Side-chain substitutions in a nanobody against a Planctomycetaceae tetratricopeptide repeat protein

The target was a tetratricopeptide repeat protein from Planctomycetaceae, or possibly one domain of it: MPSPAFDVQTAHRHFAAACFNKTWDYLDKKDRTPAENLEMISTCHASYWHWTQFEEHTPQNISIAYWQLSRVYAMTNQPSNALSFGTLCLNVTRENQLSPFYLAYAYEALARAASIANKPEEVASYLEQAKKIAETDLEGDEKQQLLTDLDTI

The starting nanobody, numbered sequentially along the chain: EVQLVESGGGVVQPGRSLRLSCAASGFTVSQSFMHWVRQAPGKGLEWIGNIQSDGTTDYNPSLKSLVTISRDDSTNTLYLQMNSLRAEDTAIYYCARSKRMFRYYDPEYFDYWGKGTLVTVSS

Predicted starting complex, target first:
């Protein structure tokens, strides 16, 4: 099969990152239309898929891709998908022993998903886990960012 | 107030190495998400890499073998080591701080930038 005129691996990494950032542009909008919700979800999945095609991707790349998928489904009121991707985020984070910052954000995703799913006992449990990590293992900008995000749940 | 001041640029011969510094004040670099970015004449911004609070680094794949990002917490200074410099490495080099974690390179989400330091690779 002939090679394309550009480096395919570099293109996958480029679009994985660009689509992730584009998803953030949608997440930052206060009032998304239904069409924008669909675009946001599609872009988020494209980001994840491009990471899976980049041979040198890291477990960190996959963890935060799952985190963002959980977030877009939570913000579009789709609790089943939000919980599923939050669980995938937690699993890849644990299996690869990623840093406490990533672990805390897996719990943040699950807490937000549980909140959308109207499961208050699960919300309390996931928030407690994330807050414990913030207090024992995080400091500086990482801690402040996490606590700010947790306050939105 | 937050300030970032790059230094260490200048004229250097091809094949040589150069280390750039970014002195930070008003915040602690070891508790922040710090990046190096460059802009060659007539070109767009090119992300070089970052260093996270735990010291983990991530690099632009096209530059990964040529650069190393480090920091000295006792002097609150970020460093960029560049090796085997070529004419195409001529650029203004910037350090920058991002507003939040879980974002890939995006200049809109850097809240503070240095003024840059010029590196000219010329025989």
């Amino acid at each position: 099969m002939p090679s394309p005129a550009f480096d395919v691996q570099t293109a996958h990494r480029h679009f994985a990152a660009a689509c992730f950032n584009k998803t953030w542009d949608y997440l930052d909008k206060k009032d998304r239309t239904p069409a924008e919700n669909l675009e946001m979800i599609s872009t988020c999945h494209a980001s994840y898929w491009h990471w899976t095609q980049f041979e040198e991707h890291t477990p960190q790349n996959i963890s935060i891709a799952y985190w963002q998928l959980s977030r877009v489904y939570a913000m579009t009121n789709q609790p089943s998908n939000a919980l599923s991707f939050g669980t995938l985020c937690l699993n890849v984070t644990r299996e690869n022993q990623l840093s406490p910052f990533y672990l805390a954000y897996a719990y943040e995703a699950l807490a937000r998903a549980a909140s959308i799913a109207n499961k208050p006992e699960e919300v309390a449990s996931y928030l407690e886990q994330a807050k414990k990590i913030a207090e024992t293992d995080l400091e500086g900008d990482e801690k402040q960012q996490l606590l700010t995000d947790l306050d939105t749940i | 107030e937050v300030q970032l001041v790059e230094s260490g640029g200048g004229v250097v011969q091809p094949g040589r190495s150069l280390r750039l510094s970014c002195a930070a004040s008003g915040f602690t670099v070891s508790q922040s998400f710090m990046h190096w970015v460059r802009q060659a004449p007539g070109k767009g911004l090119e992300w070089i890499g970052n260093i996270q609070s735990d010291g983990t680094t991530d690099y632009n794949p096209s530059l990964k073998s040529l650069v190393t990002i480090s920091r000295d917490d006792s002097t609150n200074t970020l460093y960029l080591q560049m090796n085997s410099l070529r004419a195409e490495d001529t650029a203004i080099y910037y350090c920058a701080r991002s507003k939040r974690m879980f974002r890939y390179y995006d200049p809109e989400y850097f809240d503070y930038w240095g003024k840059g330091t010029l590196v000219t690779v010329s025989s």

All structures here, and all verdicts on whether binding rose, fell or held steady, were computed rather than measured.

1. The first mutant put asparagine in place of Ser32 in the nanobody's CDR1 and tyrosine in place of Asp106 in CDR3. Ser32 had grazed target Asp141, while Asp106 sat near the similarly charged target Asp25. The pair was predicted to weaken binding, so the starting design remained the running best. The model found no reliable placement for the mutant, and any relief of charge repulsion was apparently outweighed by a cost of one or both substitutions.

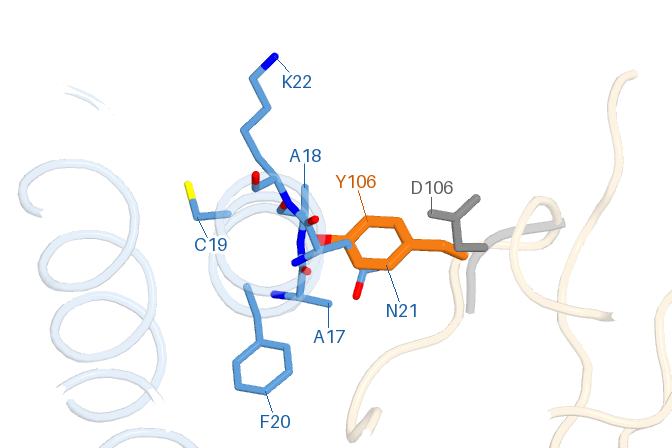
Tyrosine in place of Asp106, overlaid on the earlier pose near target Ala17, Phe20 and Asn21, with the old side chain gray, the new one orange and target residues blue. Each close-up shows one of several predicted models, with close polar atoms joined by dashes; the text follows the consensus of the predictions, so the two can differ.

2. Next came leucine in place of Ser32 and isoleucine in place of Arg100. The serine lay at the edge of target Asp141, and the CDR3 arginine brushed target Trp24 and Gln145. By the model, this mutant was less likely to bind than the running best. No trustworthy complex emerged, and such faint original contacts do not explain the loss.

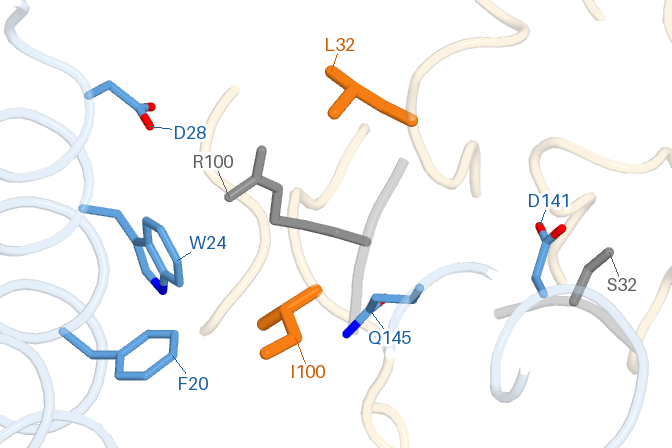
Isoleucine in place of Arg100 and leucine in place of Ser32, with target Trp24, Asp28, Asp141 and Gln145.

3. Histidine in place of Phe33 changed a CDR1 ring that rested against target Asp141 and Glu142. Predicted binding was essentially unchanged, and the running best kept its phenylalanine. The histidine only skimmed target Phe101 and Glu142. Elsewhere, binder Met101 gained packing against target Asp141, while binder Arg100 came near the positive charge of target Arg71. These small gains and losses may have cancelled.

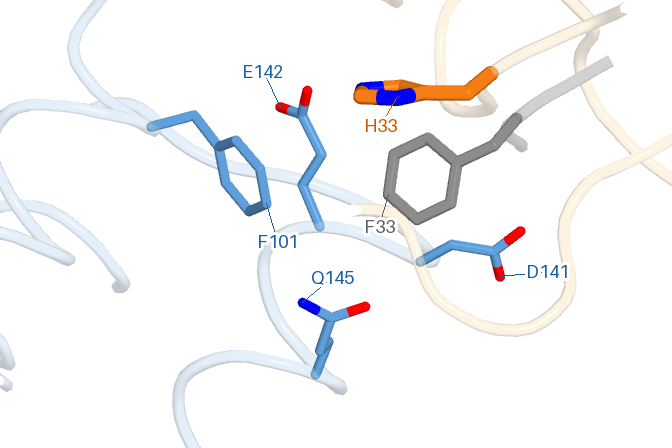
Histidine in place of Phe33, with target Phe101, Asp141 and Glu142.

4. This mutant had arginine in place of Tyr104 and isoleucine in place of Asp106, both in CDR3. Tyr104 had nestled against target Ala17, Phe20, Trp51 and Ile64, its backbone hydrogen-bonded to target Asn21, and Asp106 lay near target Asp25. The substitutions were predicted to impair binding, and the binding mode became uncertain. A charged arginine would plausibly suit that nonpolar patch poorly, though the isoleucine may have contributed.

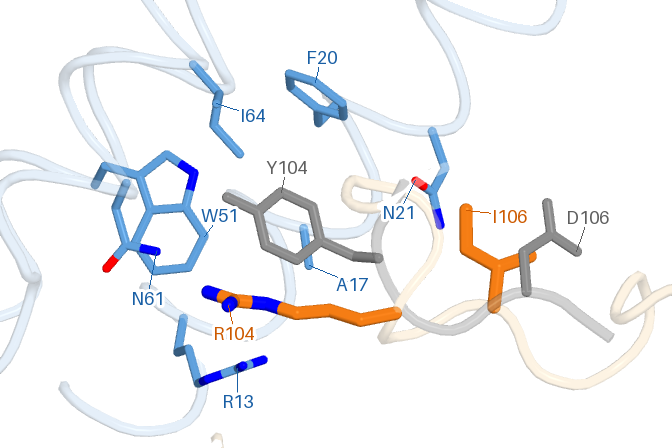
Arginine in place of Tyr104 and isoleucine in place of Asp106, overlaid on the earlier pose with target Ala17, Phe20, Trp51 and Ile64.

5. Two aromatics changed together, with tyrosine in place of Phe33 and tryptophan in place of Tyr104. The former had leaned on target Asp141 and Glu142, and the latter had covered the patch around target Phe20 and Trp51. The model rated the mutant less likely to bind and could not position it with confidence. Either larger side chain may have crowded its site.

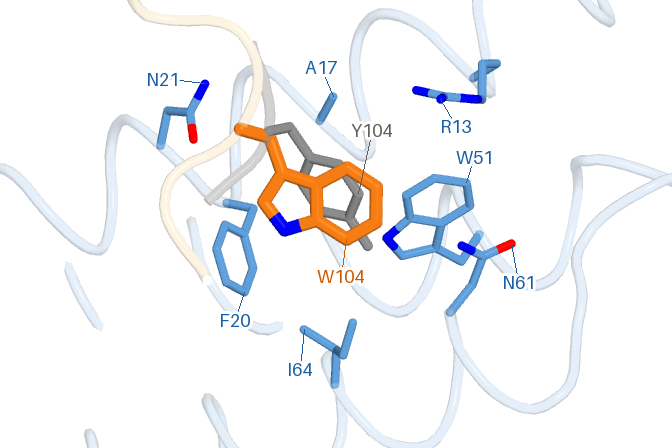
Tryptophan in place of Tyr104, with target Ala17, Phe20, Trp51 and Ile64.

6. Arginine in place of Phe102 was paired with phenylalanine in place of Tyr109, both in CDR3. Phe102 had lain among target Phe20, Ile64, Trp67, Phe101, Tyr102 and Tyr105, with a backbone hydrogen bond to target Trp24, whereas Tyr109 hardly reached target Asp28. By the model, the mutant was probably less likely to bind, and it was not kept. It had no dependable bound structure. Putting a charge into an aromatic pocket seems the likelier problem, but neither substitution was tested alone.

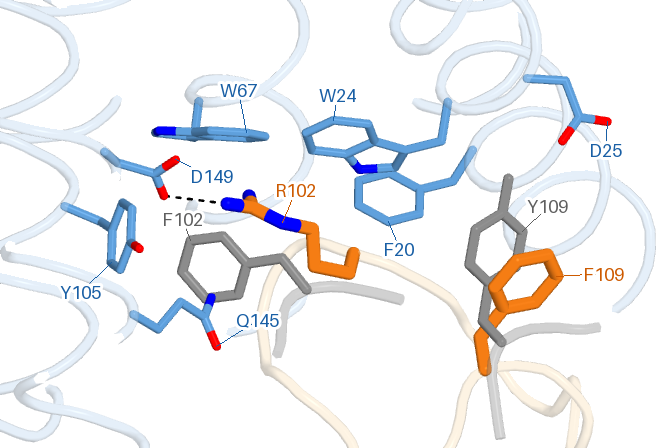
Arginine in place of Phe102 and phenylalanine in place of Tyr109, with target Phe20, Trp24, Trp67 and Tyr105.

7. Leucine in place of Tyr104 was a single substitution at the CDR3 ring that met target Ala17, Phe20, Trp51 and Ile64. It was predicted to weaken binding and gave no convincing complex. Hydrophobicity alone therefore seemed insufficient. Together with the arginine and tryptophan mutants, this suggests that the patch prefers a flat ring of about tyrosine's size.

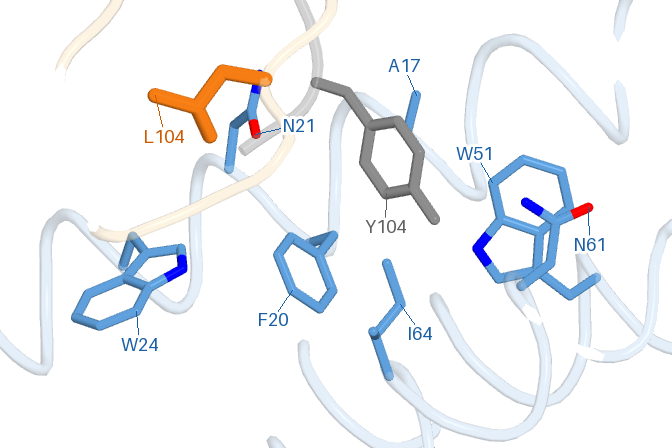
Leucine in place of Tyr104, overlaid on the earlier pose with target Ala17, Phe20, Trp51 and Ile64.

8. Threonine in place of Phe33 put a small, branched side chain where the ring had met target Asp141 and Glu142. Binding was predicted to suffer, and the model settled on no clear pose. Since histidine was tolerated, a flat ring may be what matters here. The tyrosine mutant did not test that idea cleanly, because it also altered binder Tyr104.

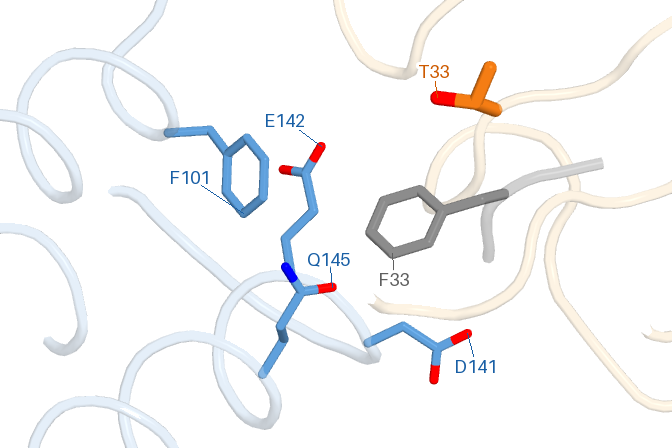
Threonine in place of Phe33, with target Phe101, Asp141 and Glu142.

9. Lysine in place of Arg103 came with phenylalanine in place of Tyr109. In CDR3, Arg103 had lain against target Trp24 and formed a salt bridge with target Asp28, which Tyr109 touched only lightly. The combination was predicted to impair binding. New contacts could not be assigned reliably, but the arginine's larger part in the interface made its replacement the more plausible cause.

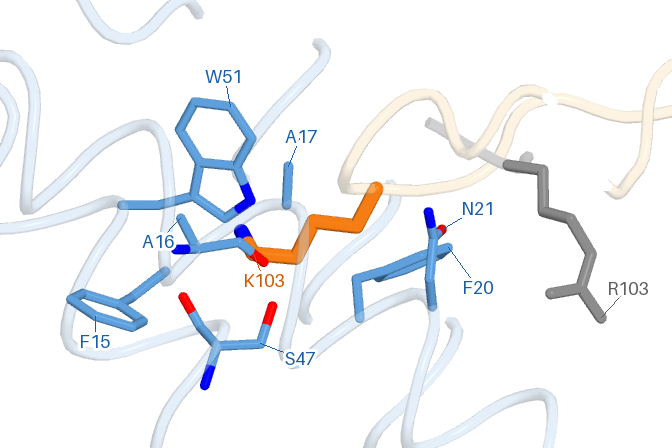
Lysine in place of Arg103, overlaid on the earlier pose with target Ala17, Phe20, Asn21 and Trp51.

10. This mutant carried arginine in place of Ser53 in CDR2 and serine in place of Tyr105 in CDR3. Ser53 had hydrogen-bonded to target Glu142, and the binder's Tyr105 had grazed target Asn21. It was less likely to bind, by the model, and its placement was unresolved. Although arginine complements glutamate in charge, it may have been too long to replace serine's close hydrogen bond. Loss of the tyrosine could also have mattered.

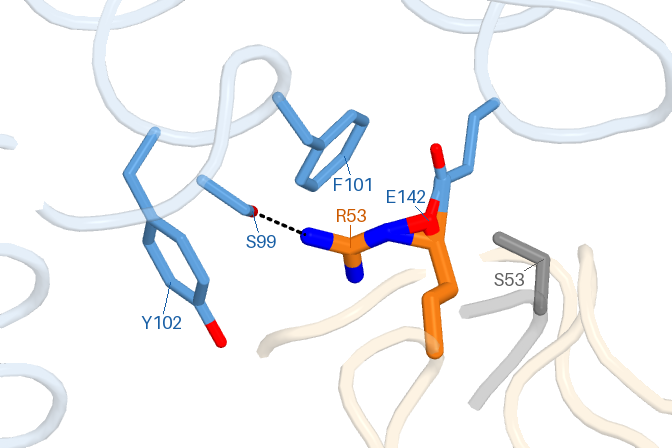
Arginine in place of Ser53, with target Phe101, Tyr102 and Glu142.

11. Lysine in place of Arg103 was then tried alone, at the contact with target Trp24 and Asp28. The prediction was for weaker binding, with no well-defined complex. Positive charge was evidently not enough for the model. Arginine's flat guanidinium group can lie against an aromatic ring while hydrogen-bonding to a carboxylate, a double role that lysine probably filled less well.

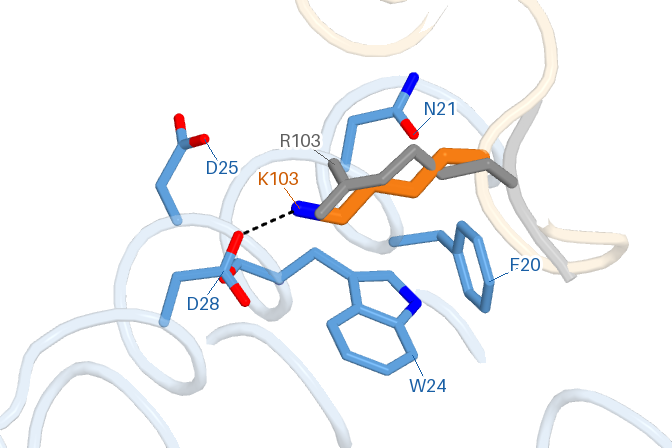
Lysine in place of Arg103, with target Asn21, Trp24, Asp25 and Asp28.

12. CDR2 received tryptophan in place of Gln52 and glycine in place of Asp54. The old residues had made only glancing contact with target Tyr102 and Ser99, respectively. The pair was predicted to strengthen binding, and this mutant became the running best. Trp52 packed against target Gln60 and Ile64, while Gly54 made no lasting contact. Binder Gln31 also gained packing with target Glu142, and binder Met101 with target Gln145. The broad indole probably covered surface that glutamine had left open, but removing an aspartate or freeing the loop with glycine may also have helped.

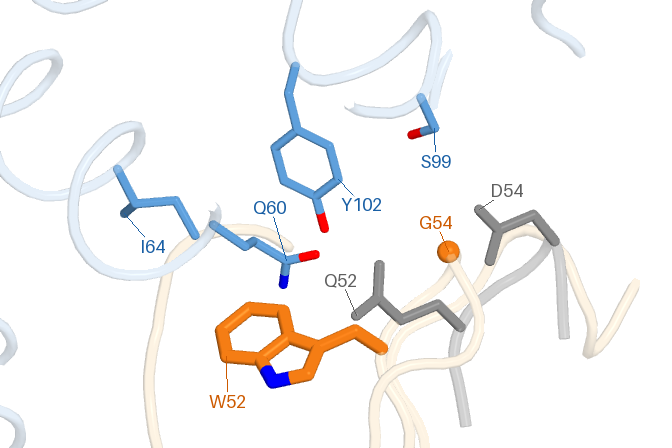
Tryptophan in place of Gln52 and glycine in place of Asp54, with target Gln60, Ile64, Ser99 and Tyr102.

13. On that background came isoleucine in place of Val29 in CDR1 and glutamate in place of Pro107 in CDR3. Neither old residue had consistently touched the target. The mutant was predicted to bind more weakly than the running best and was dropped. The new residues had no steady contacts either, so the interface offers no explanation, although a change in loop shape is possible.

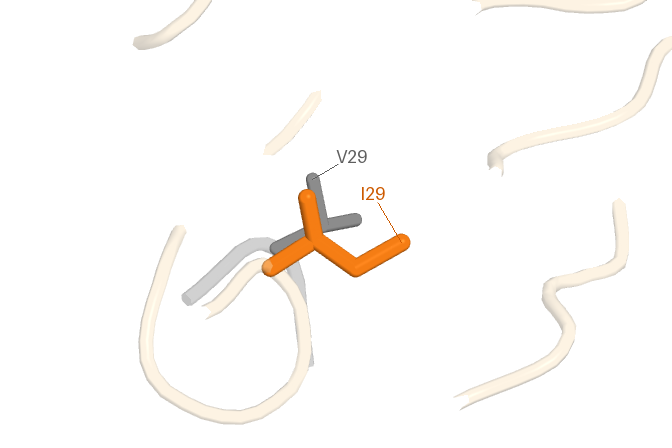
Isoleucine in place of Val29, with no target residue near enough to draw.

14. Leucine in place of Phe110 changed another CDR3 residue without a persistent target contact. By the model, this mutant was more likely to bind, and it became the running best. Leu110 likewise made no steady contact, so direct interactions do not account for the gain. It may have altered how the base of CDR3 sat against the nanobody.

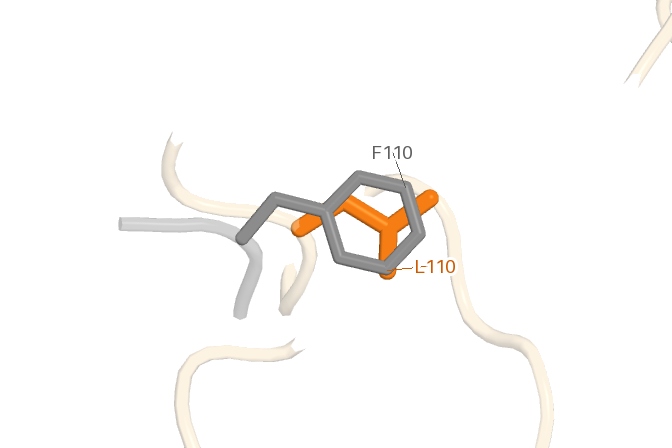
Leucine in place of Phe110, with no target residue within drawing range.

15. Proline in place of Met101 altered a CDR3 residue that lay against target Phe101, Glu142 and Gln145 and made a backbone hydrogen bond to that glutamine. The substitution was predicted to impair binding and was not carried forward. Proline kept only the packing with target Gln145. Its short ring probably lacked methionine's reach, and its constrained backbone, which has no amide hydrogen, may explain the missing hydrogen bond.

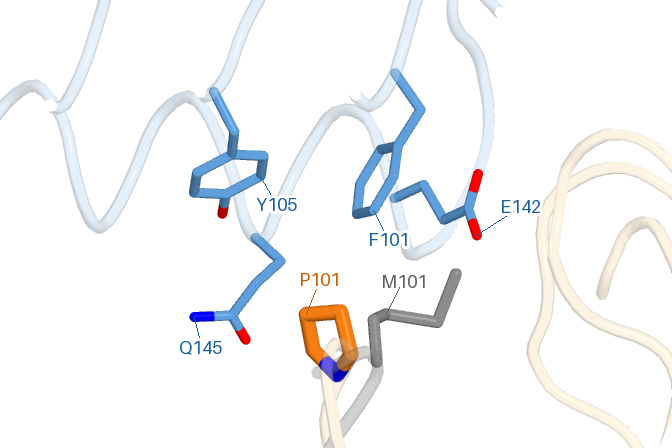
Proline in place of Met101, with target Phe101, Glu142 and Gln145.

16. Glutamate in place of Tyr59 in CDR2 was combined with serine in place of Arg100. Tyr59 had brushed target Arg13, and in the running best Arg100 formed a salt bridge with target Asp28. The pair was predicted to improve binding and was kept. Glu59 only grazed target Arg13, and Ser100 had no stable contact. Binder Phe102 gained packing against target Trp24, but lost its backbone hydrogen bond to that residue and its packing with target Trp67. These contacts do not clearly explain the gain, which might reflect longer-range attraction between Glu59 and target Arg13 or a resettled CDR3. Arg100 was dispensable here, so the earlier loss with isoleucine may have come from that particular side chain or from the accompanying Leu32.

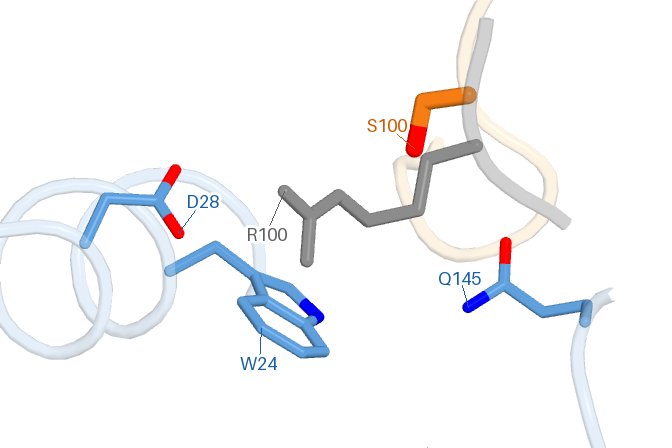
Serine in place of Arg100, with target Trp24, Asp28 and Gln145.

That mutant was the best design overall, carrying Trp52, Gly54, Glu59, Ser100 and Leu110: EVQLVESGGGVVQPGRSLRLSCAASGFTVSQSFMHWVRQAPGKGLEWIGNIWSGGTTDENPSLKSLVTISRDDSTNTLYLQMNSLRAEDTAIYYCARSKSMFRYYDPEYLDYWGKGTLVTVSS

By the model, it was far more likely to bind than the starting nanobody, although its interface was predicted with only moderate confidence.

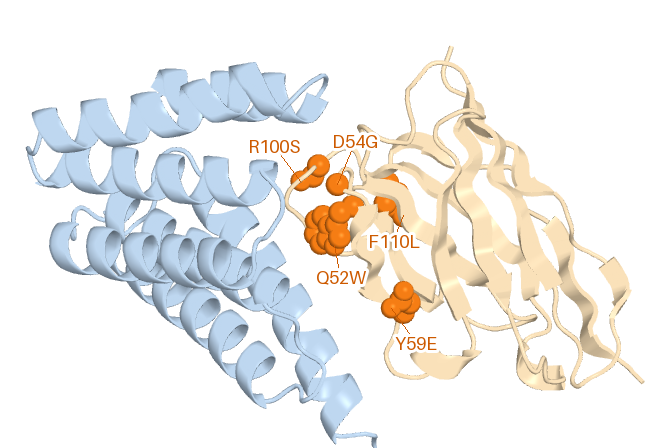
The whole final complex, with the target pale blue, the binder pale orange and the side chains that differ from the start as orange spheres.

Against this target, the predictions favored keeping the binder's CDR3 core at positions 101 to 104. Position 101 suited a long, flexible methionine reaching target Asp141, Glu142 and Gln145. Position 102 probably needed an aromatic ring among target Trp24, Phe101 and Tyr105. Position 103 called for arginine, which in the final model lay against target Asn21 and Trp24 and formed salt bridges with target Asp25 and Asp28. Position 104 favored tyrosine over target Ala17, Phe20 and Trp51.

Around that core, the predictions favored a ring at binder position 33, a small hydrogen-bonding residue at 53 facing target Glu142, and tryptophan at 52 against target Gln60, introduced together with Gly54. They also favored binder Leu110 and the Glu59 and Ser100 pair, for less clear reasons. Binder Trp47, Asp58 and Pro61 engaged target Arg13, and binder Thr56 hydrogen-bonded to target Gln60, though none of these was varied. The clearest binder choices to avoid, each predicted to weaken binding on its own, were threonine at 33, proline at 101, lysine at 103 and leucine at 104.